Side-chain swaps in a nanobody against a BrnT family toxin

A tyrosine in a loop just ahead of a β-strand marked the site on the target, a BrnT family toxin from Alphaproteobacteria. The binder was a 123-residue nanobody, numbered here along its chain rather than by an antibody scheme. No affinity measurements stood behind this work; structures and outcomes alike were predictions.

Target sequence: MTESLTHLFAGISEFGWNPPKRESNLIDHKIDFAHVRQIFDGYIFVRRSDRHGEIRYQIFGYLEGREVAVACTIRGTFCHIISARRARKDERRKYYDRL

Starting nanobody: EVQLVESGGGVVQPGGSLRLSCAASGFTIRYTPMYWYRQAAGIERELIASIYIRGGTDYVDSVKGRFTISRDNSENTMYLQMNSLRAEDTGLYYCASPKSKILVIDGEPPLYWGQGTLVTVSS

Backbone model:
Amino acid sequence: MTESLTHLFAGISEFGWNPPKRESNLIDHKIDFAHVRQIFDGYIFVRRSDRHGEIRYQIFGYLEGREVAVACTIRGTFCHIISARRARKDERRKYYDRL
Amino acid sequence: EVQLVESGGGVVQPGGSLRLSCAASGFTIRYTPMYWYRQAAGIERELIASIYIRGGTDYVDSVKGRFTISRDNSENTMYLQMNSLRAEDTGLYYCASPKSKILVIDGEPPLYWGQGTLVTVSS
Repeated sequence: MTESLTHLFAGISEFGWNPPKRESNLIDHKIDFAHVRQIFDGYIFVRRSDRHGEIRYQIFGYLEGREVAVACTIRGTFCHIISARRARKDERRKYYDRL
Repeated sequence: EVQLVESGGGVVQPGGSLRLSCAASGFTIRYTPMYWYRQAAGIERELIASIYIRGGTDYVDSVKGRFTISRDNSENTMYLQMNSLRAEDTGLYYCASPKSKILVIDGEPPLYWGQGTLVTVSS
């Protein structure tokens, strides 16, 4: 059944990714998946964001002084990072300005 | 140990005013968003006002311009000033807080709630 997103995200302890995707994301967006766990050191906004029949989540947080949006899946305590990019202007206004 | 205690509810005529208070203990309200919800009989609770860590505010359209959320960090207390009250504002008013660094967008209720204070608007 549906678990609260607060509990789900609080339980994350491991991160993983597809290695070629890590490389392309670093080239395309200048964000390394290996550093993404640092966003959990501060406030994050989370939501469910299903895609192609798959349950996905978005995480909005701060990474190295930049507002970033992360797409992921979560199974148990494992977070699989799909993409990480700079937050768009509408996302910054909607979420980050409300801190 | 976390506690939220609402007060200031009562019976008031249409057009009247009330000021609700939410005293918090067990955490510091400066570092978390705070919310007011209301619940009319037989209806789900409705988020009506929000105040954020940096002081920004949001309101549901039905109360915008009439209600003002504020807080006094030195007293660890949040307020809801309700003016121009209408019969449809009758209900149980709750303060609530996520008290979490994980802020859920869209639909998940906050983790911590007060017991509520009753506001009745009747002639």

In the starting model, the binder's CDR3 lay along that strand, with Lys101, Leu103 and Ile105 making backbone hydrogen bonds to target Ile44 and Val46. CDR1 reached the tyrosine, target Tyr43, while CDR2 met both this residue and the target's terminal Arg98 and Leu99. Each round altered the best design so far, called the reference, and was judged against it.

1. For Ile105→Trp in CDR3, the model expected binding to rise. Isoleucine had rested against target Phe45, Val46, Arg47, Phe60 and Tyr95. Tryptophan gave up the packing with Val46 and Tyr95 but kept the backbone bond to Val46, reached target Glu91 and Lys94, and hydrogen-bonded through its backbone to target Arg98. The longer reach of the indole may have supplied the gain in this setting. The variant became the reference.

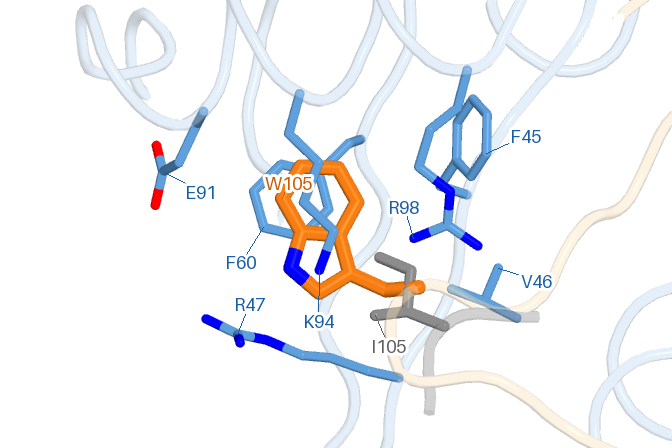
Binder Ile105→Trp, with the old side chain in gray, the new one in orange, and target residues including Phe45, Phe60, Glu91 and Lys94 in blue. These views use one predicted model apiece and draw its polar contacts as dashes; the discussion ignores those that don't recur across predictions.

2. Trp105→Phe was predicted to be unfavorable for binding. Phenylalanine preserved the backbone pairing with target Val46 and lay against Lys94 and Tyr95, but lost target Phe45, Arg47, Phe60 and Glu91, along with the bond to Arg98. An aromatic ring alone was apparently no substitute for the indole, and Trp105 stayed.

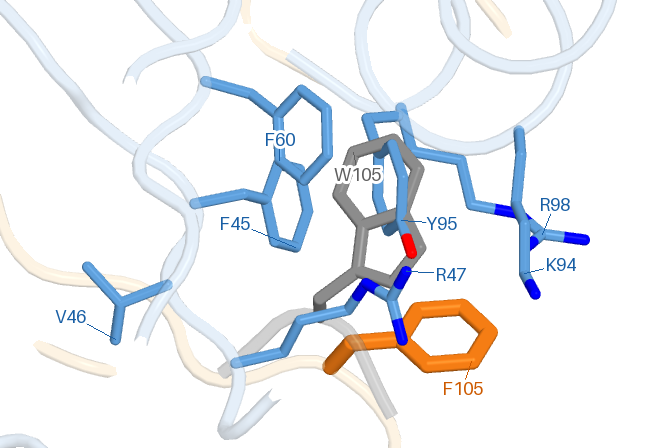
Binder Trp105→Phe among target Phe45, Arg47, Phe60, Lys94 and Tyr95.

3. Together, the CDR2 swaps Ile53→Leu and Gly56→Thr made the nanobody a worse binder in the prediction. Leucine touched target Tyr43 and Leu99 as isoleucine had, and position 56 had no lasting contact before or after. Nearby, binder Tyr52 lost its contact with target Leu99. This round could not divide the cost between the swaps, and neither was kept.

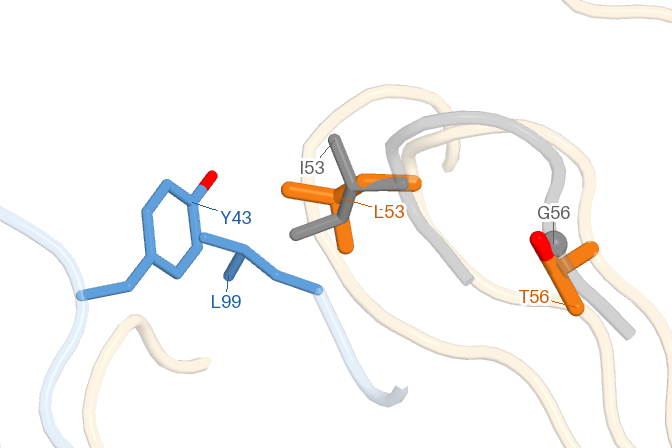
Binder Ile53→Leu and Gly56→Thr, with target Tyr43 and Leu99.

4. The swap was Tyr52→Gln in CDR2, and its computed effect was a looser hold on the target. Tyrosine had leaned on target Arg98 and Leu99, whereas glutamine only grazed Asp97 and Arg98. A broad ring can cover the aliphatic parts of arginine and leucine, which a flexible amide probably did less well. A new salt bridge from binder Asp106 to target Lys94 did not compensate, and Tyr52 was retained.

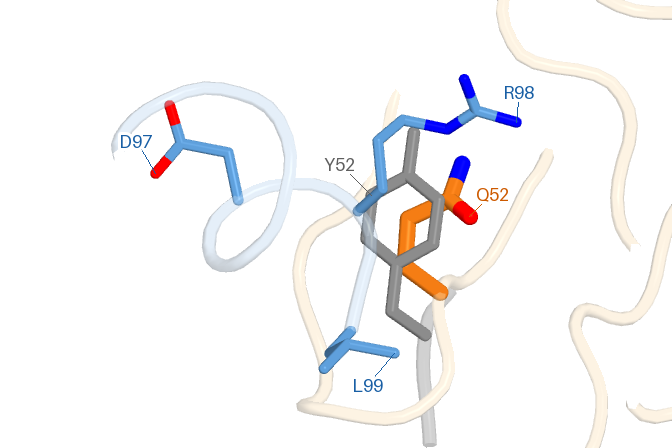
Binder Tyr52→Gln beside target Asp97, Arg98 and Leu99.

5. Once Tyr31→Arg was introduced in CDR1, the nanobody was predicted to bind about as before. Both residues hydrogen-bonded to target Tyr43 through their backbone, which may explain why the side chain mattered little. The backbone bond from binder Val104 to target Arg98 disappeared without evident cost. The reference was unchanged.

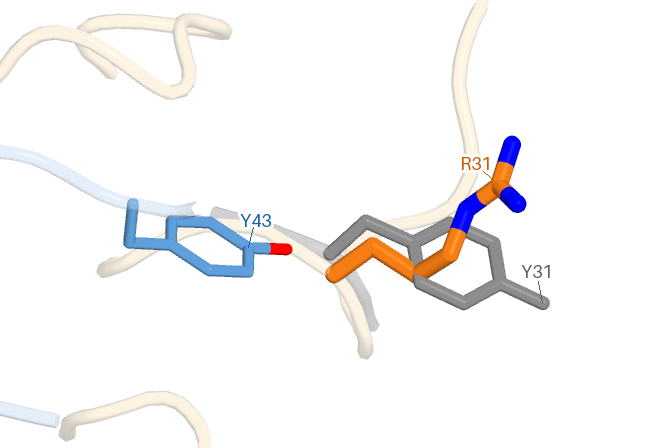
Binder Tyr31→Arg next to target Tyr43.

6. With Ile53→Leu alone, the modelled hold on the target loosened. This CDR2 swap was therefore costly even without a change at position 56. Both isomers met target Tyr43 and Leu99, so the contacts did not explain the result, although the β-branched shape of isoleucine may have fitted better. Ile53 remained.

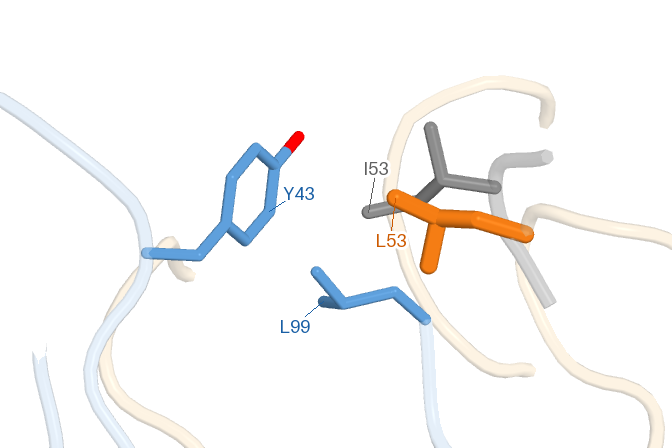
Binder Ile53→Leu with target Tyr43 and Leu99.

7. For Tyr52→Gln in CDR2 combined with Asp106→His in CDR3, the model expected binding to fall sharply. In the reference, Tyr52 covered target Arg98 and Leu99, and Asp106 lay at the fringe of target Arg47 and Lys94. The variant could not be placed reliably, so its contacts were unknown. Removing a negative charge near basic residues may have compounded the loss of the tyrosine. Both swaps were dropped.

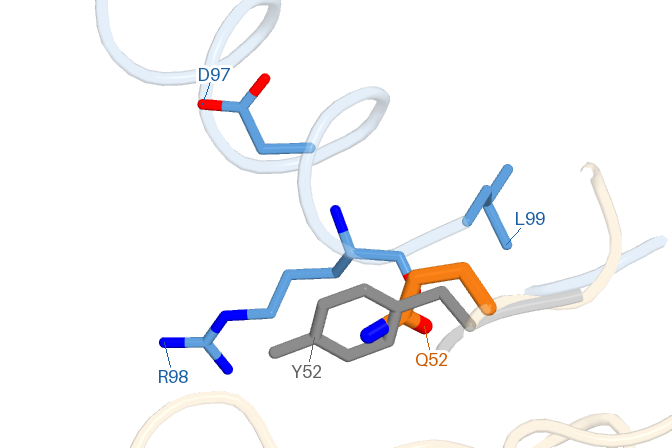
Binder Tyr52→Gln, shown with target Asp97, Arg98 and Leu99.

8. The CDR3 pair Pro98→Leu and Gly107→Glu was computed to be favorable for binding. Neither original residue had engaged the target consistently. Leucine now settled against target Tyr43, while glutamate only brushed target Arg98. Binder Pro33 also gained target Tyr43 and Leu99, and binder Asp106 formed a salt bridge with target Lys94, although binder Arg54 let go of Leu99. Nonpolar cover for the tyrosine ring was a plausible cause, but neither swap was tested alone. Both entered the reference.

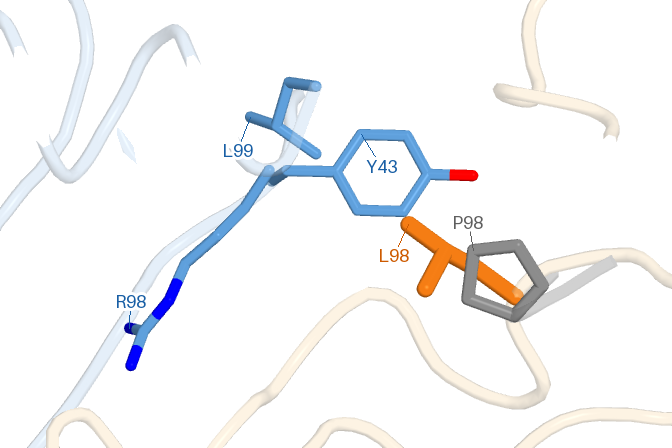
Binder Pro98→Leu, with the old binder laid onto the new pose, near target Tyr43, Arg98 and Leu99.

9. Pro33→Phe in CDR1 made the nanobody a far worse binder in the prediction. Phenylalanine kept proline's contacts with target Tyr43 and Leu99 and added target Arg98, but binder Ile53 lost a backbone hydrogen bond to Leu99. The large ring may have crowded the end of the target chain, or the loop may have needed proline's rigidity. The swap was discarded.

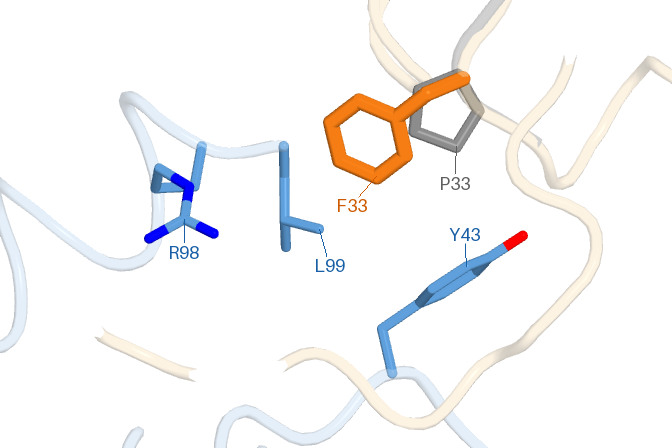
Binder Pro33→Phe, with the old binder superposed on the new pose, beside target Tyr43, Arg98 and Leu99.

10. The swap was Arg54→Met in CDR2, and the computed hold was neither clearly tighter nor looser. Arginine had lain against target Tyr96 and hydrogen-bonded to it, whereas methionine found no regular partner. Elsewhere, binder Thr32 gained a hydrogen bond to target Tyr43, and binder Trp105 lost its bond to target Arg98. The arginine contacts seemed dispensable or readily offset, and the reference stood.

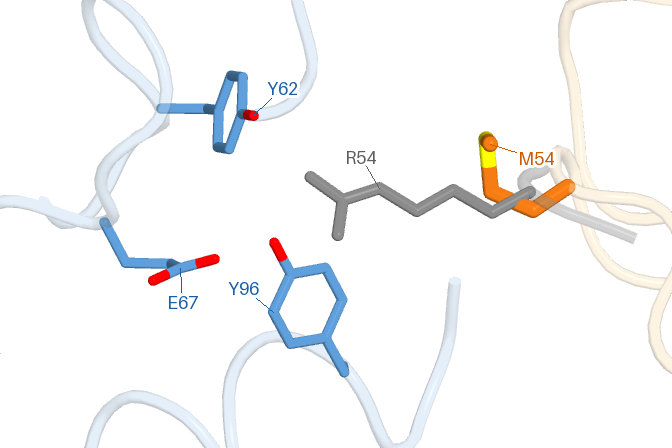
Binder Arg54→Met with target Tyr62, Glu67 and Tyr96.

11. Once Tyr52→Trp in CDR2 and Trp105→Tyr in CDR3 were introduced, the nanobody was predicted to bind much more loosely. Tyr52 had touched target Leu99, and Trp105 had spanned the patch around target Phe45, Arg47 and Phe60. No trustworthy arrangement of the new complex emerged, so the loss could not be traced to a contact or to either swap. Neither was carried forward.

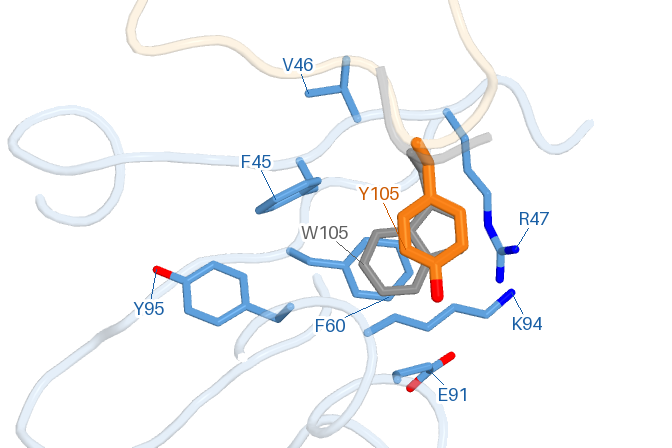
Binder Trp105→Tyr among target Phe45, Arg47, Phe60, Glu91, Lys94 and Tyr95.

12. With Val104→Phe and Trp105→Phe in CDR3, the modelled hold loosened. Valine had met target Leu5, and Phe104 added target Thr6 and Val46. Phe105 kept target Phe45, Phe60 and Lys94 and gained Tyr95, but lost Arg47 and Glu91. Binder Pro33 and Tyr52 also came away from target Leu99, and Pro33 from Tyr43. The result agreed with round 2 but left the separate effect of Phe104 unknown. The reference was retained.

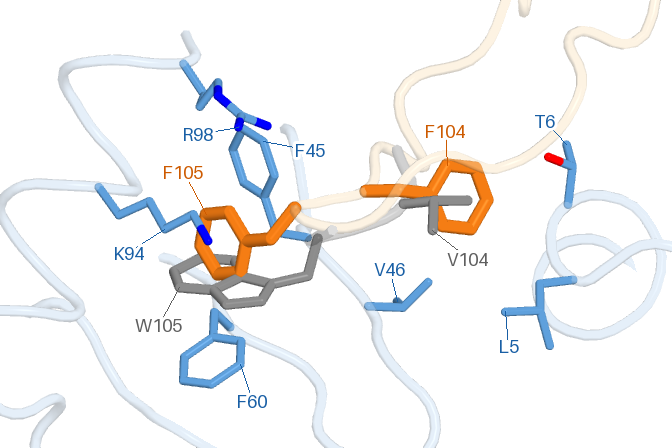
Binder Val104→Phe and Trp105→Phe, with target Leu5, Thr6, Phe45, Val46 and Phe60.

13. For Leu98→Glu in CDR3, the model expected binding to fall steeply. Leucine had sat against target Tyr43, which glutamate scarcely reached, and binder Pro33 lost target Leu99. New contacts, including one from binder Leu103 to the same tyrosine, did not make up the difference. A carboxylate is costly to remove from water, so the result suggested a need for nonpolar surface beside this ring. Leu98 stayed.

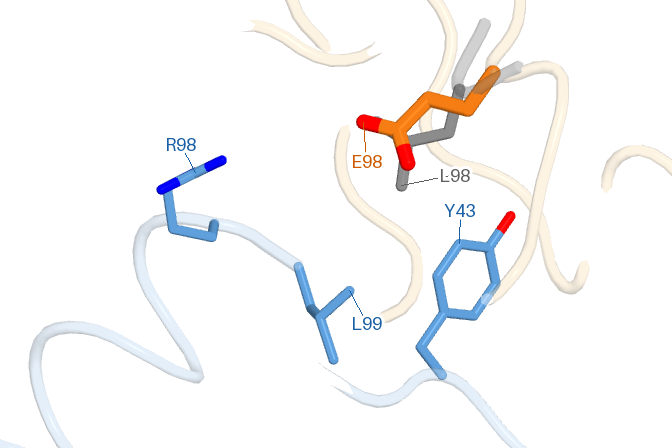
Binder Leu98→Glu near target Tyr43, Arg98 and Leu99.

14. Pro33→Ile in CDR1 was predicted to be unfavorable for binding. Isoleucine kept the contact with target Leu99 but not with Tyr43, although binder Thr32 gained a hydrogen bond to that tyrosine. Since phenylalanine had touched both target residues and still fared badly, proline's compactness or backbone constraint seemed more important than hydrophobic bulk. Pro33 was kept.

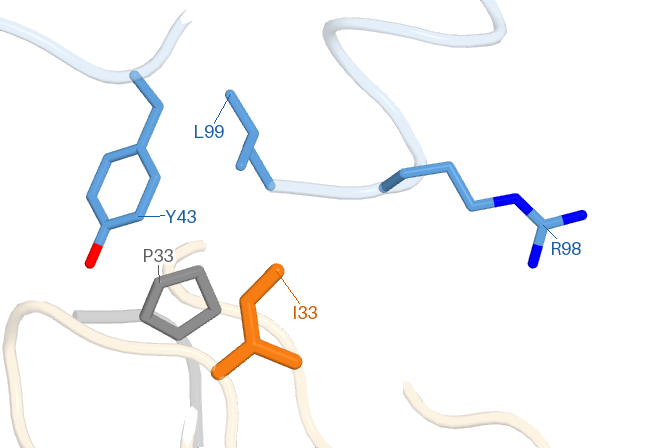
Binder Pro33→Ile beside target Tyr43, Arg98 and Leu99.

15. Trp105→Ile, a return to the starting CDR3 residue, made the nanobody a better binder in the prediction. Isoleucine gave up target Glu91, Lys94 and Arg98, kept Phe45, Arg47 and Phe60, and again nestled against Val46 and Tyr95. At target Tyr43, a hydrogen bond from binder Thr32 replaced contacts from binder Tyr31 and Pro33. This reversed the preference of round 1. Binder Leu98 and Glu107 had arrived in between and may have changed how the loop sat, though the contacts did not settle the cause. The variant became the reference.

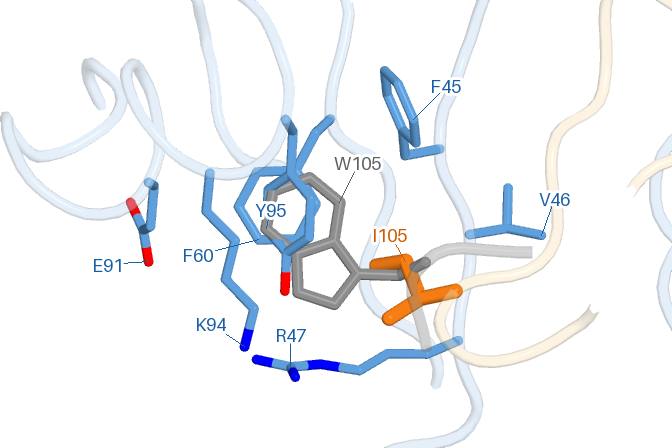
Binder Trp105→Ile among target Phe45, Val46, Arg47, Phe60 and Tyr95.

16. The swaps were Arg54→Asn in CDR2 and Ile105→Met in CDR3, and the computed hold stayed about level. Arginine had formed a hydrogen bond with target Tyr62 and a salt bridge with Glu67, whereas asparagine merely skimmed target Leu99. Methionine reproduced the contacts of isoleucine, as a flexible nonpolar chain might. Both swaps seemed tolerated, although opposing effects could have cancelled, and neither was adopted.

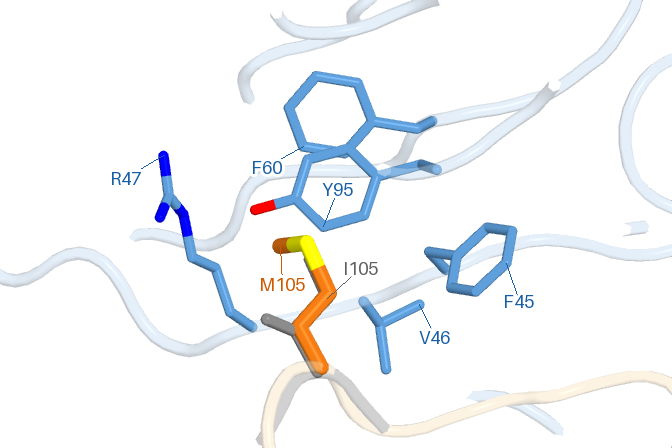
Binder Ile105→Met with target Phe45, Val46, Arg47, Phe60 and Tyr95.

17. Once Glu108→Pro was introduced in CDR3, the nanobody was predicted to bind much as before. Glutamate had touched target Ser4, Leu5 and Thr6 in the starting design but had no persistent partner in the reference, and proline found none either. There was presumably little to lose at this position, and the reference stood.

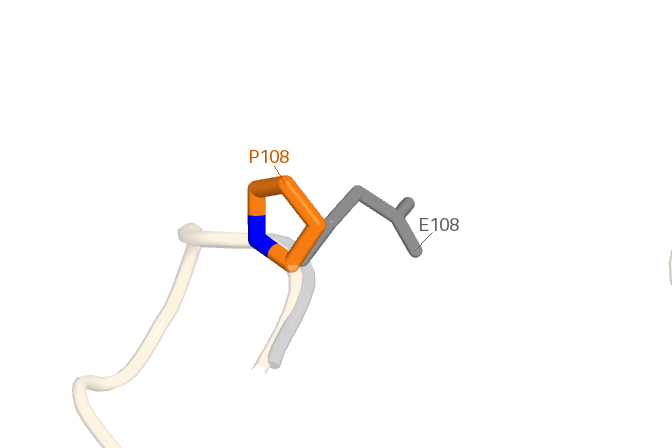
Binder Glu108→Pro, with no target residue close enough to be drawn.

The best design overall was that of round 15. Because position 105 had returned to isoleucine, it differed from the start only by Pro98→Leu and Gly107→Glu. It was predicted to bind far better than the starting nanobody, with moderate confidence in the modelled interface.

Final nanobody: EVQLVESGGGVVQPGGSLRLSCAASGFTIRYTPMYWYRQAAGIERELIASIYIRGGTDYVDSVKGRFTISRDNSENTMYLQMNSLRAEDTGLYYCASLKSKILVIDEEPPLYWGQGTLVTVSS

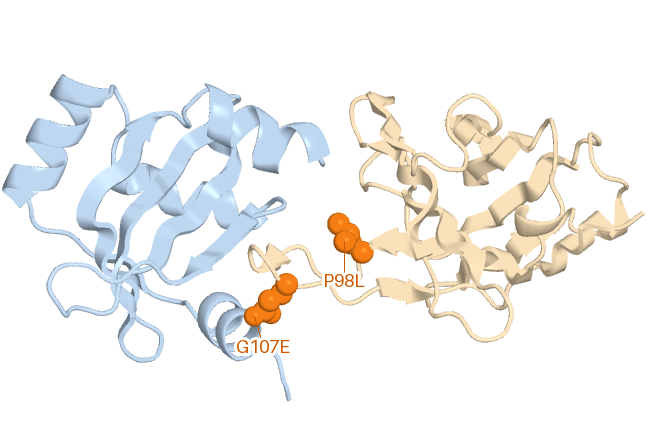
The whole final complex, with the target in pale blue, the binder in pale orange, and the side chains that differ from the start as orange spheres.

The predictions favored a binder that paired its CDR3 backbone with target Ile44 and Val46 through positions 101, 103 and 105, and laid nonpolar side chains from Ile102 to Ile105 over that strand and the neighboring helices. Position 105 called for a hydrophobic residue able to reach target Phe45, Arg47 and Phe60 together. Isoleucine was preferred once Leu98 and Glu107 were present, tryptophan before that, and methionine appeared acceptable. Around target Tyr43, Arg98 and Leu99, the favored binder residues were a nonpolar leucine at 98, a compact proline at 33, an aromatic tyrosine at 52 and a β-branched isoleucine at 53.

Binder positions 31, 54 and 108 tolerated the replacements tried. The choices to avoid, on these predictions, were a negative charge at 98, bulkier residues at 33, glutamine at 52, leucine at 53 and phenylalanine at 105.